# Side-chain preferences of a nanobody modelled against Dicer-like protein 2

The target was the Dicer dsRNA-binding fold domain of Dicer-like protein 2 from *Phaeosphaeria nodorum*.

Target sequence: ASQHLHHFCSILGAGPYIDNRPQFEFTEIRPGVITARVILPLTVDPEVRTACALDTWATEKMAKQDAAFEAYKALYVAGLVNDNLLPARQEADDE

Starting nanobody (VHH, 119 residues): QLQLVESGGGLVQPGGSLRLSCEASGFISSIYGEGWYRQAPGKQRELVAFILSRGNIEYADSVKGRFTISRDNAKNTVYLQMNSLRPEDTAIYYCAALPAEGYPYEMYWGKGTPVTVSS

In silico complex, binder last:
């Protein structure tokens, strides 16, 4: 999920000053119990720009995968990615 | 910014009960998780209970079966029902919240409400 999310962000149409990378942030609510949040680039619709892991994990790697999967699900439900995990360019052009 | 206001602390006898409340207010977009931490004199602050917005709950082992965290989303309020209280539960109890949006991604803290369990 994380690799697909990075790929999706990298191919978004953006101006020269827009960071196209997802940003992952982590917090330990107690030692060994980690949560994560991801923030997508500013070119992404604000309503689906952030996603949080559903669960806590013992490692940042697993928390990151949870948050990335939630971001993908939100993008898919919003119609911003197709079944092959690529931008839905037809829909964006119609706007 | 996000403000957290605790209430419900006080003095109680061993075996008694208290219910703590924490109301969130101010300029927030959404909250990812909320919970309670406590700090006794001379000790580090420790997690008591934490609830994620989607319902997953983490408890400290020392309070499982005695404390229950719950959330009323309509009131932006999280509760901690503390039953079968023991002298070792004596501490300042802090409400904490972790934002889903905005910066920084870090815990926001209330001022704390003291709880004393003694004969």
């Amino acid at each position: 999920a994380s690799q697909h999310l990075h790929h999706f962000c990298s191919i978004l149409g953006a101006g020269p000053y827009i960071d196209n990378r997802p940003q992952f942030e982590f917090t330990e609510i107690r030692p060994g119990v980690i949560t994560a949040r991801v923030i997508l680039p500013l070119t992404v619709d604000p309503e689906v720009r952030t996603a949080c892991a559903l669960d806590t994990w013992a490692t940042e790697k697993m928390a990151k995968q949870d948050a990335a999967f939630e971001a993908y699900k939100a993008l898919y439900v919003a119609g911003l990615v197709n079944d092959n995990l690529l931008p839905a360019r037809q829909e964006a052009d119609d706007e | 910014q996000l403000q957290l206001v605790e209430s419900g602390g006080g003095l109680v006898q061993p075996g008694g009960s208290l219910r703590l409340s924490c109301e969130a207010s101010g300029f927030i977009s959404s909250i990812y998780g909320e919970g309670w931490y406590r700090q006794a004199p001379g000790k580090q602050r420790e997690l008591v209970a934490f609830i994620l917005s989607r319902g997953n709950i983490e408890y400290a082992d020392s309070v499982k079966g005695r404390f229950t965290i719950s959330r009323d989303n309509a009131k932006n309020t999280v509760y901690l029902q503390m039953n079968s209280l023991r002298p070792e539960d004596t501490a300042i109890y802090y409400c904490a919240a972790l934002p889903a949006e905005g910066y920084p991604y870090e815990m926001y803290w209330g001022k704390g409400t003291p709880v004393t369990v003694s004969s």

The site comprised target strand residues between Glu25 and Ile39, the strand residues Thr50 and Cys52, and the loop from Ala53 to Thr56. All structures were computed, and all outcomes came from comparing predicted interfaces rather than from measurement. Each design was made from, and compared with, the best so far, called the template. Numbering is sequential along each chain and follows no antibody scheme.

## 1. Position 59

Mutating tyrosine 59 to glutamate in CDR2 left the modelled interface about level. Either side chain only grazed target Arg30, which probably explains the indifference to charge. The template was retained.

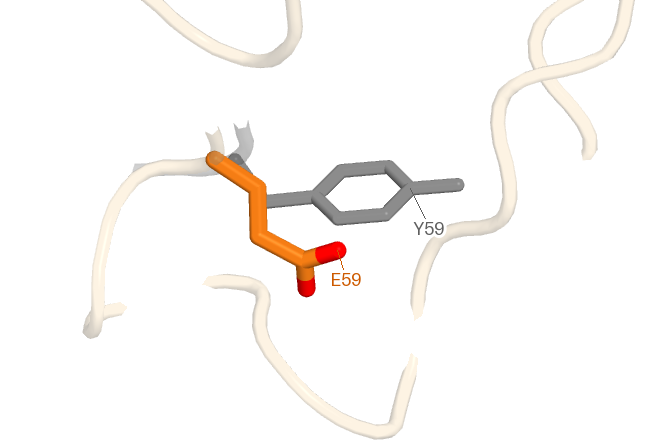
Tyrosine 59 to glutamate, with the old side chain gray and the new one orange; target residues, blue in the close-ups, are too distant to appear here. Only one of the repeated predictions is pictured each time, with dashes for its possible hydrogen bonds; the description keeps to bonds found in a majority of the models.

## 2. Positions 32 and 52

With tyrosine 32 changed to leucine and leucine 52 to asparagine, the design came out far behind in the prediction. In CDR1, Tyr32 had rested against target Thr35, Cys52 and Ala53 and hydrogen-bonded to the Ala53 backbone, while Leu52 in CDR2 had touched target Asp55. The mutant could not be placed reliably, and neither mutation could be blamed individually.

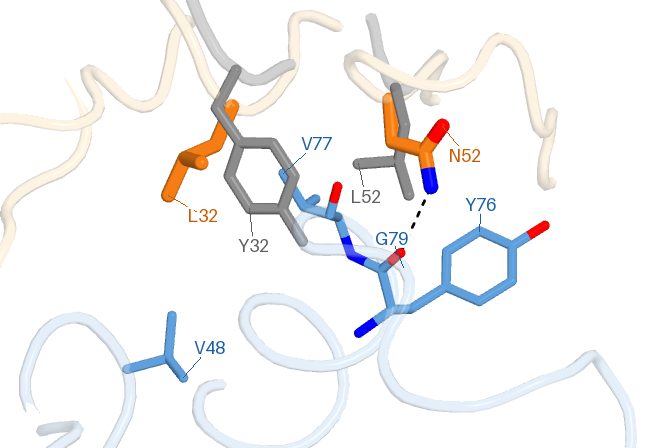
Tyrosine 32 to leucine and leucine 52 to asparagine, with the old binder laid onto the new pose near target Val48, Tyr76, Val77 and Gly79.

## 3. Positions 54 and 101

Changing arginine 54 to serine and glutamate 101 to threonine improved the modelled interface. In CDR2, serine gave up a salt bridge to target Glu70, but stayed against target Leu54 and added a hydrogen bond to its backbone. A short hydroxyl side chain plausibly suits this loop. In CDR3, Thr101 kept the contact with target Thr50 and made a backbone hydrogen bond to target Arg37. Both mutations entered the template.

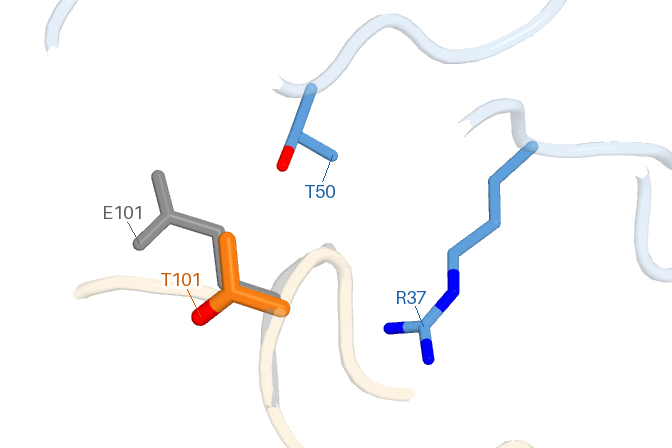
Glutamate 101 to threonine, beside target Arg37 and Thr50.

## 4. Position 105

The mutation of tyrosine 105 to tryptophan in CDR3 came out ahead in the prediction. Tyrosine had lain across target Glu25, Phe26, Thr27 and Arg37, with a hydrogen bond to Thr35. The larger indole exchanged that bond for packing against target Thr35 and Ala36, so broader coverage of the strands probably helped. This design became the template.

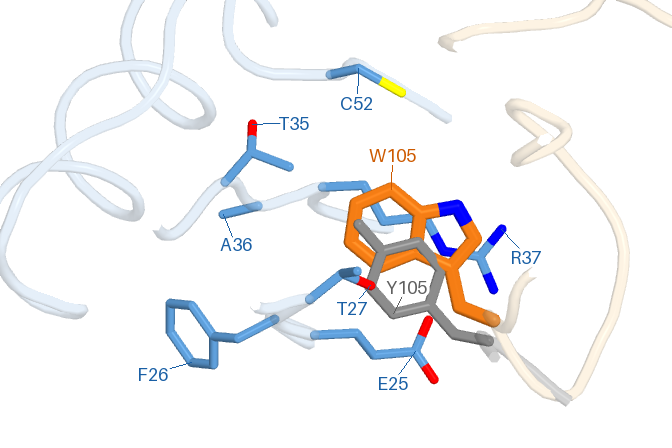
Tyrosine 105 to tryptophan, with target Glu25 to Thr27 and Thr35 to Arg37.

## 5. Position 56

Mutating asparagine 56 to leucine in CDR2 made little difference to the prediction and was not kept. Leucine still touched target Asp55 but lost the hydrogen bond to the target Leu54 backbone, which thus appeared dispensable.

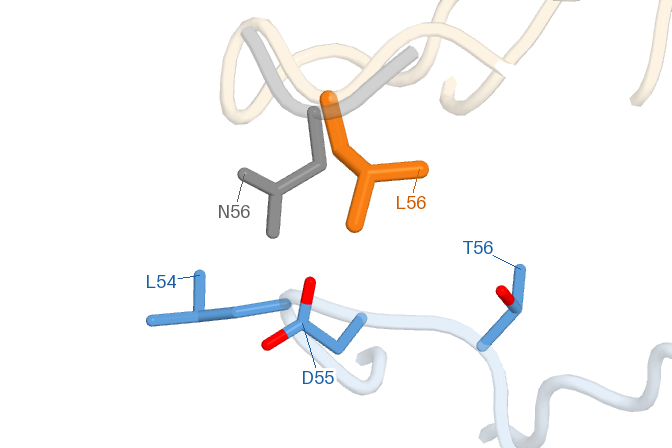
Asparagine 56 to leucine, beside target Leu54, Asp55 and Thr56.

## 6. Positions 102 and 107

Two CDR3 mutations, glycine 102 to tyrosine and methionine 107 to phenylalanine, finished level with the template and were set aside. Residue 102 bonded to target Arg37 through its backbone, which tyrosine could also do. Residue 107 remained peripheral, only brushing target Thr27, Ile29 and now Glu28.

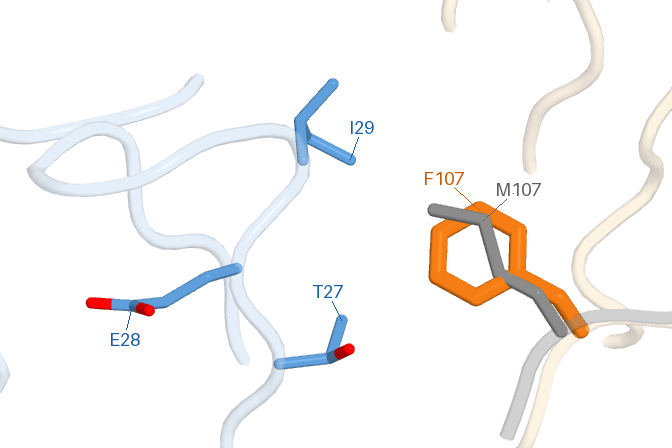
Methionine 107 to phenylalanine, near target Thr27, Glu28 and Ile29.

## 7. Positions 32 and 56

On mutating tyrosine 32 to tryptophan and asparagine 56 to histidine, the modelled interface deteriorated sharply. Trp32 kept most of tyrosine's contacts but lost the template's hydrogen bond to target Thr35, and His56 lost the bond to the target Leu54 backbone. Because design 5 had tolerated the latter loss, excess bulk at position 32 was a plausible, though unisolated, cause.

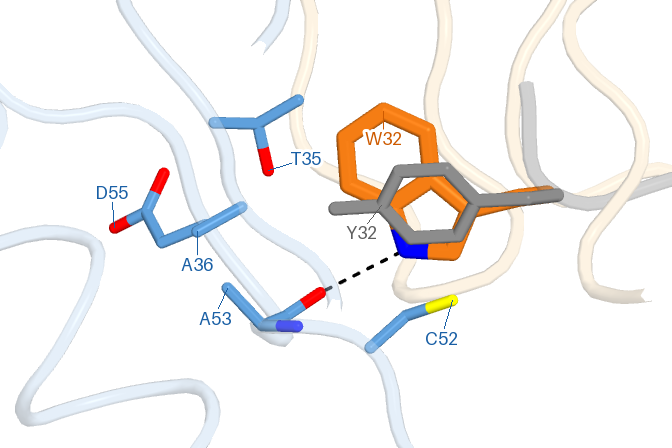
Tyrosine 32 to tryptophan, with target Thr35, Cys52 and Ala53.

## 8. Positions 32 and 52

Combining tyrosine 32 to asparagine with leucine 52 to phenylalanine put the design far behind in the prediction. Asn32 reached only target Cys52, losing Thr35 and Ala53, while Phe52 met target Ile29, Thr35 and Thr56 instead of Asp55. Losing the ring at 32, adding bulk at 52, or both could have been responsible.

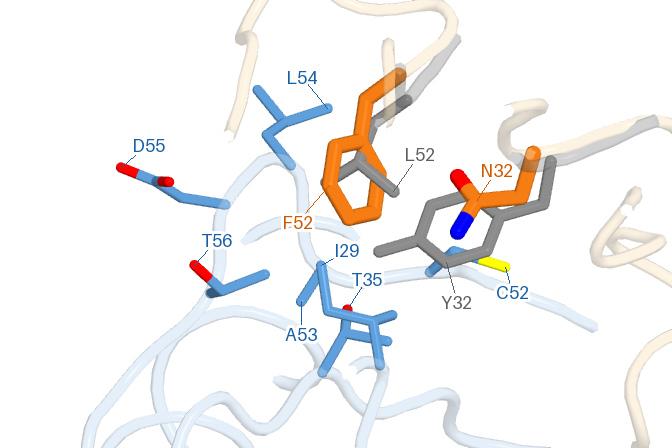
Tyrosine 32 to asparagine and leucine 52 to phenylalanine, with target Ile29, Thr35 and Cys52 to Thr56.

## 9. Positions 54 and 105

Changing serine 54 to glycine and tryptophan 105 to tyrosine caused a large deterioration of the modelled interface. Glycine lost the hydrogen bond and most contact with target Leu54, and Tyr105 covered less of the strands. Binder Tyr32 also lost its hold on target Ala53. The fall exceeded the gain in design 4, suggesting that removing serine carried its own cost.

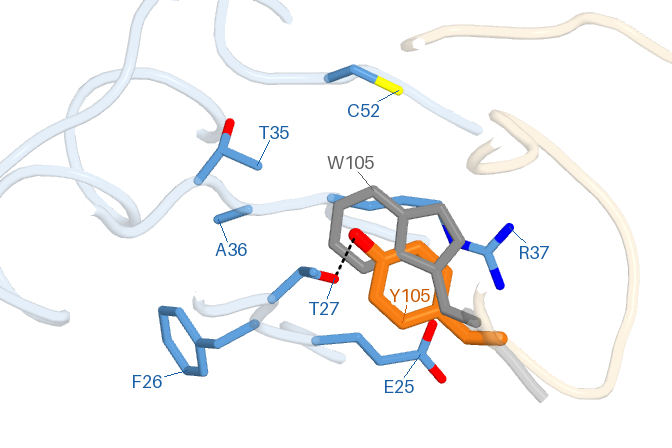
Tryptophan 105 to tyrosine, with target Glu25 to Thr27 and Thr35 to Arg37.

## 10. Positions 32 and 105

The pairing of tyrosine 32 to histidine with tryptophan 105 to tyrosine came out slightly ahead in the prediction and became the template. His32 preserved packing against target Thr35 and Cys52 and the bond to the Ala53 backbone. Tyr105 lost contact with target Thr35 but made a backbone hydrogen bond to Thr27.

Only His32 distinguished this sequence from the lower-ranked design 3, so histidine accounted for the advantage over it. A compact ring that can still hydrogen-bond may fit this spot better.

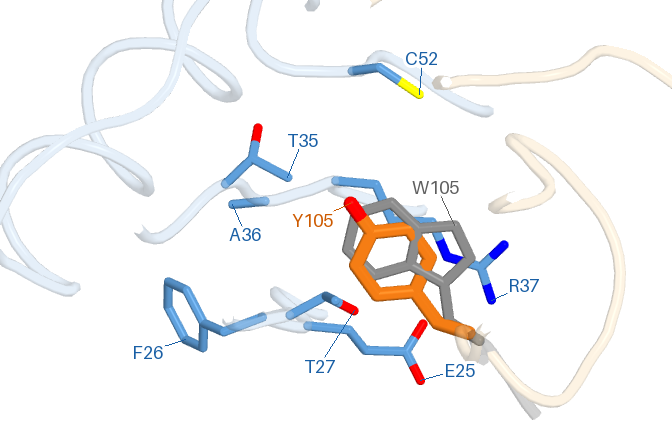
Tryptophan 105 to tyrosine, beside target residues including Thr27, Thr35 and Arg37.

## 11. Position 106

Mutating glutamate 106 to arginine left the prediction essentially unchanged, and the template stood. Neither side chain contacted the target consistently from this CDR3 position, so the charge reversal presumably had little to act on.

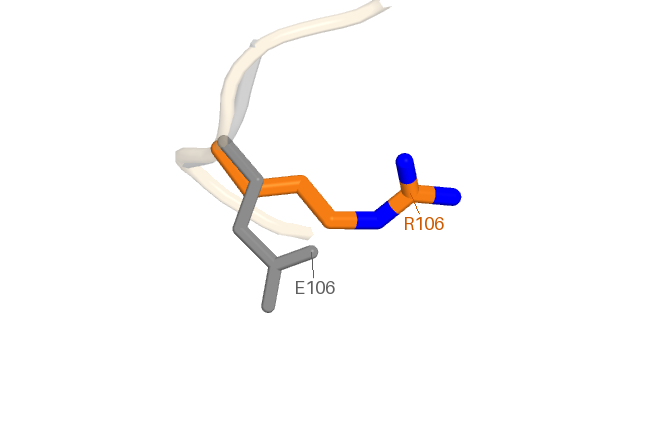
Glutamate 106 to arginine, with no target residue near enough to draw.

## 12. Position 101

Returning threonine 101 to glutamate was neutral in the prediction, and threonine stayed. Both residues lay against target Thr50. This pointed to Ser54 as the likelier source of the gain in design 3.

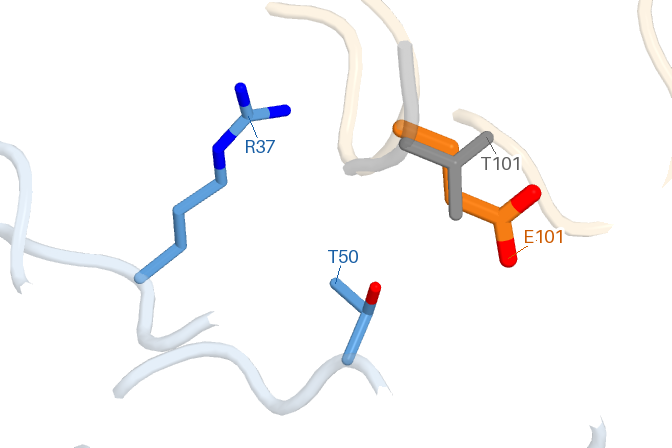
Threonine 101 to glutamate, beside target Arg37 and Thr50.

## 13. Positions 58 and 105

The design carrying glutamate 58 to asparagine and tyrosine 105 to proline came out about even and was not adopted. In CDR2, Asn58 replaced a salt bridge to target Arg30 with a hydrogen bond, while Pro105 touched only target Glu25. Binder Pro99 and Tyr103 took over backbone bonding to target Arg37 from Gly102. The contacts did not readily explain why losing so much packing was tolerated.

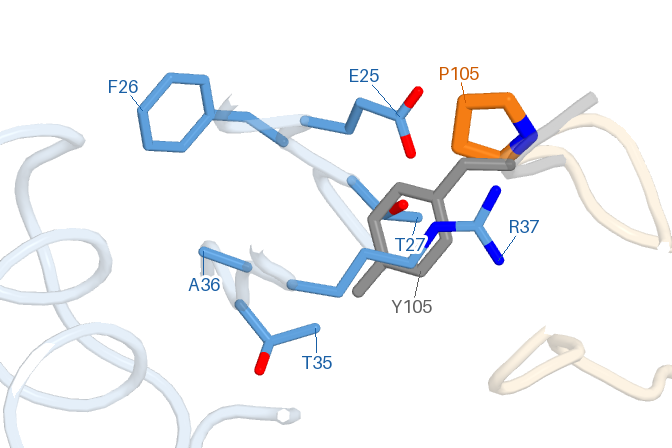
Tyrosine 105 to proline, with target Glu25 to Thr27 and Thr35 to Arg37.

## 14. Position 54

With serine 54 mutated to phenylalanine, the modelled interface deteriorated. The ring still touched target Leu54 but could not hydrogen-bond to its backbone, supporting the inference that this position favored a small polar side chain.

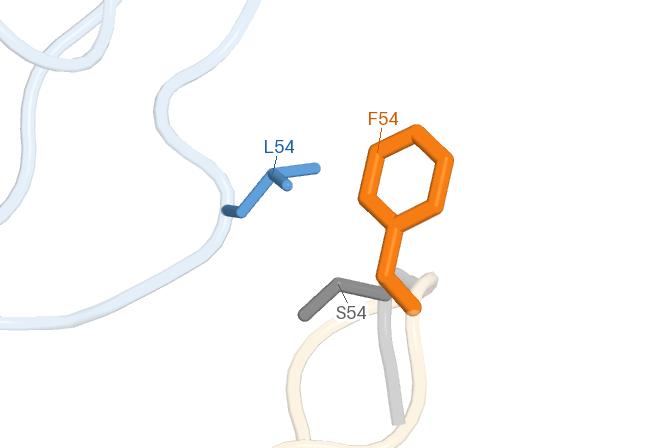
Serine 54 to phenylalanine, beside target Leu54.

## 15. Positions 32 and 54

Mutating histidine 32 to asparagine and serine 54 to glycine left the design far behind in the prediction. Asn32 retained only target Cys52, and Gly54 scarcely reached target Leu54. The hydrogen bonds to the target backbone at Ala53 and Leu54 were both lost at these positions, probably loosening the hold on the loop.

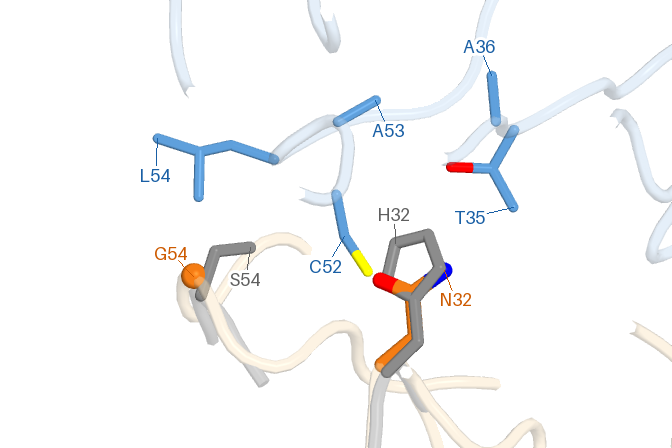
Histidine 32 to asparagine and serine 54 to glycine, with target Thr35, Ala36 and Cys52 to Leu54.

## 16. Positions 52 and 105

After leucine 52 was changed to tyrosine and tyrosine 105 to glutamate, the modelled interface deteriorated severely. No dependable arrangement of the complex emerged. Crowding near target Asp55 or repulsion from target Glu25 was conceivable, but neither could be checked against contacts.

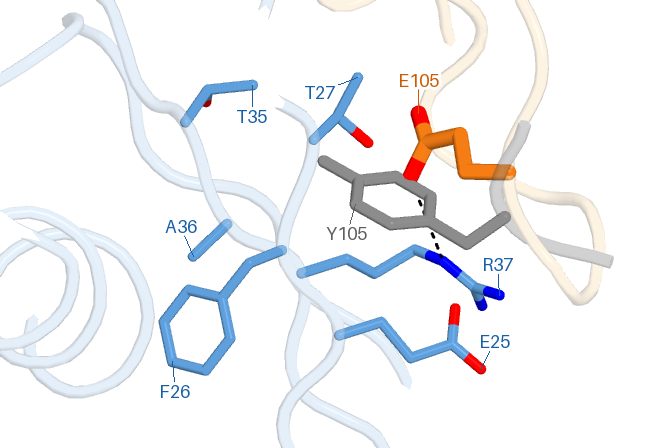
Tyrosine 105 to glutamate, with target Glu25 to Thr27 and Thr35 to Arg37.

## 17. Positions 102 and 105

Together, glycine 102 to tryptophan and tyrosine 105 to glutamine came out behind in the prediction. Trp102 exchanged the backbone bond to target Arg37 for contacts with target Glu25 and Ile39, while Gln105 found no lasting partner. Since design 13 had tolerated losing the ring at 105, the altered contacts elsewhere in CDR3 may also have mattered.

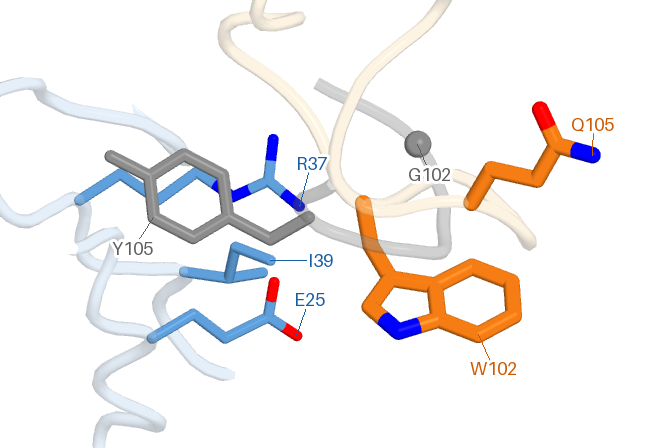
Tyrosine 105 to glutamine and glycine 102 to tryptophan, with the old binder laid onto the new pose near target Glu25, Arg37 and Ile39.

## 18. Position 98

Changing leucine 98 to serine in CDR3 made the modelled interface deteriorate. Packing against target Thr27 gave way to a hydrogen bond, and binder Gly102 lost its bond to target Arg37. Nonpolar contact with the threonine appeared more useful than a polar link.

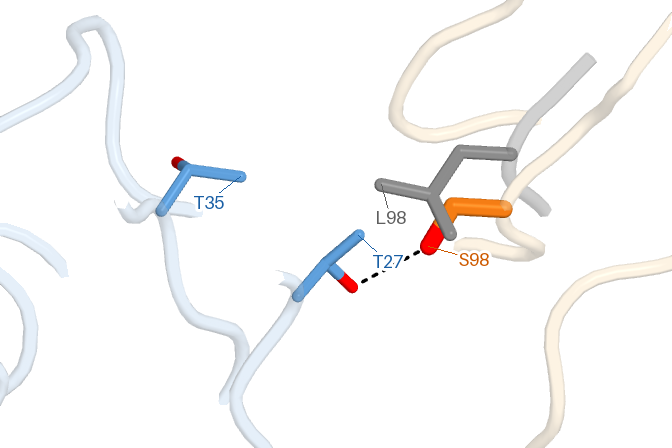
Leucine 98 to serine, beside target Thr27 and Thr35.

## The best design and what the predictions favored

Design 10 was best overall, far ahead of the start in the prediction. It differed from the start by tyrosine 32 to histidine, arginine 54 to serine and glutamate 101 to threonine, and its interface was predicted with confidence.

Final sequence: QLQLVESGGGLVQPGGSLRLSCEASGFISSIHGEGWYRQAPGKQRELVAFILSSGNIEYADSVKGRFTISRDNAKNTVYLQMNSLRPEDTAIYYCAALPATGYPYEMYWGKGTPVTVSS

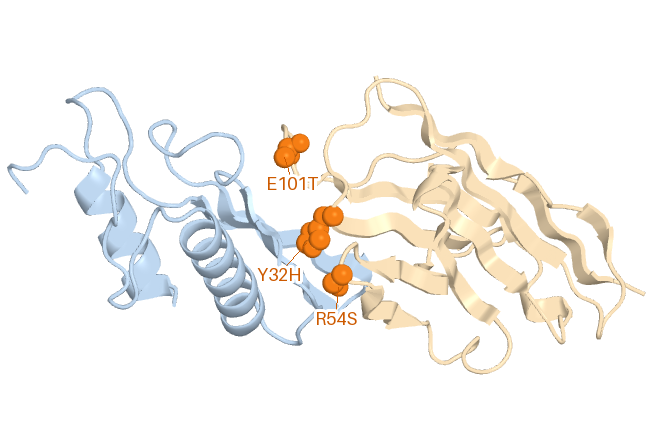
The final complex, with the target pale blue, the binder pale orange and the side chains that differ from the start as orange spheres.

The predictions favored close, hydrogen-bonded contact with the target backbone at Ala53 and Leu54. Binder position 32 did best with the compact polar ring of histidine, and position 54 with the small hydroxyl of serine. Phenylalanine at 54 was unfavorable. Designs with glycine at 54, with leucine, asparagine or tryptophan at 32, or with a replacement for Leu52 all fell far behind, although each carried a second mutation.

Over the target strands, the predictions preferred nonpolar leucine to serine at binder position 98. At 105, tryptophan surpassed tyrosine when changed alone but was not tested with His32. Proline there was tolerated in one pairing, whereas pairings with glutamate or glutamine fell behind. Binder Tyr37, Leu47, Phe50 and Glu58 covered the patch around target Ile29 and Arg30, and the CDR3 backbone engaged target Arg37. Mutations at 59, 101, 106 and 107 changed little, so the predictions favored keeping His32, Leu52, Ser54 and Leu98, with an aromatic residue at 105 as the best-supported choice.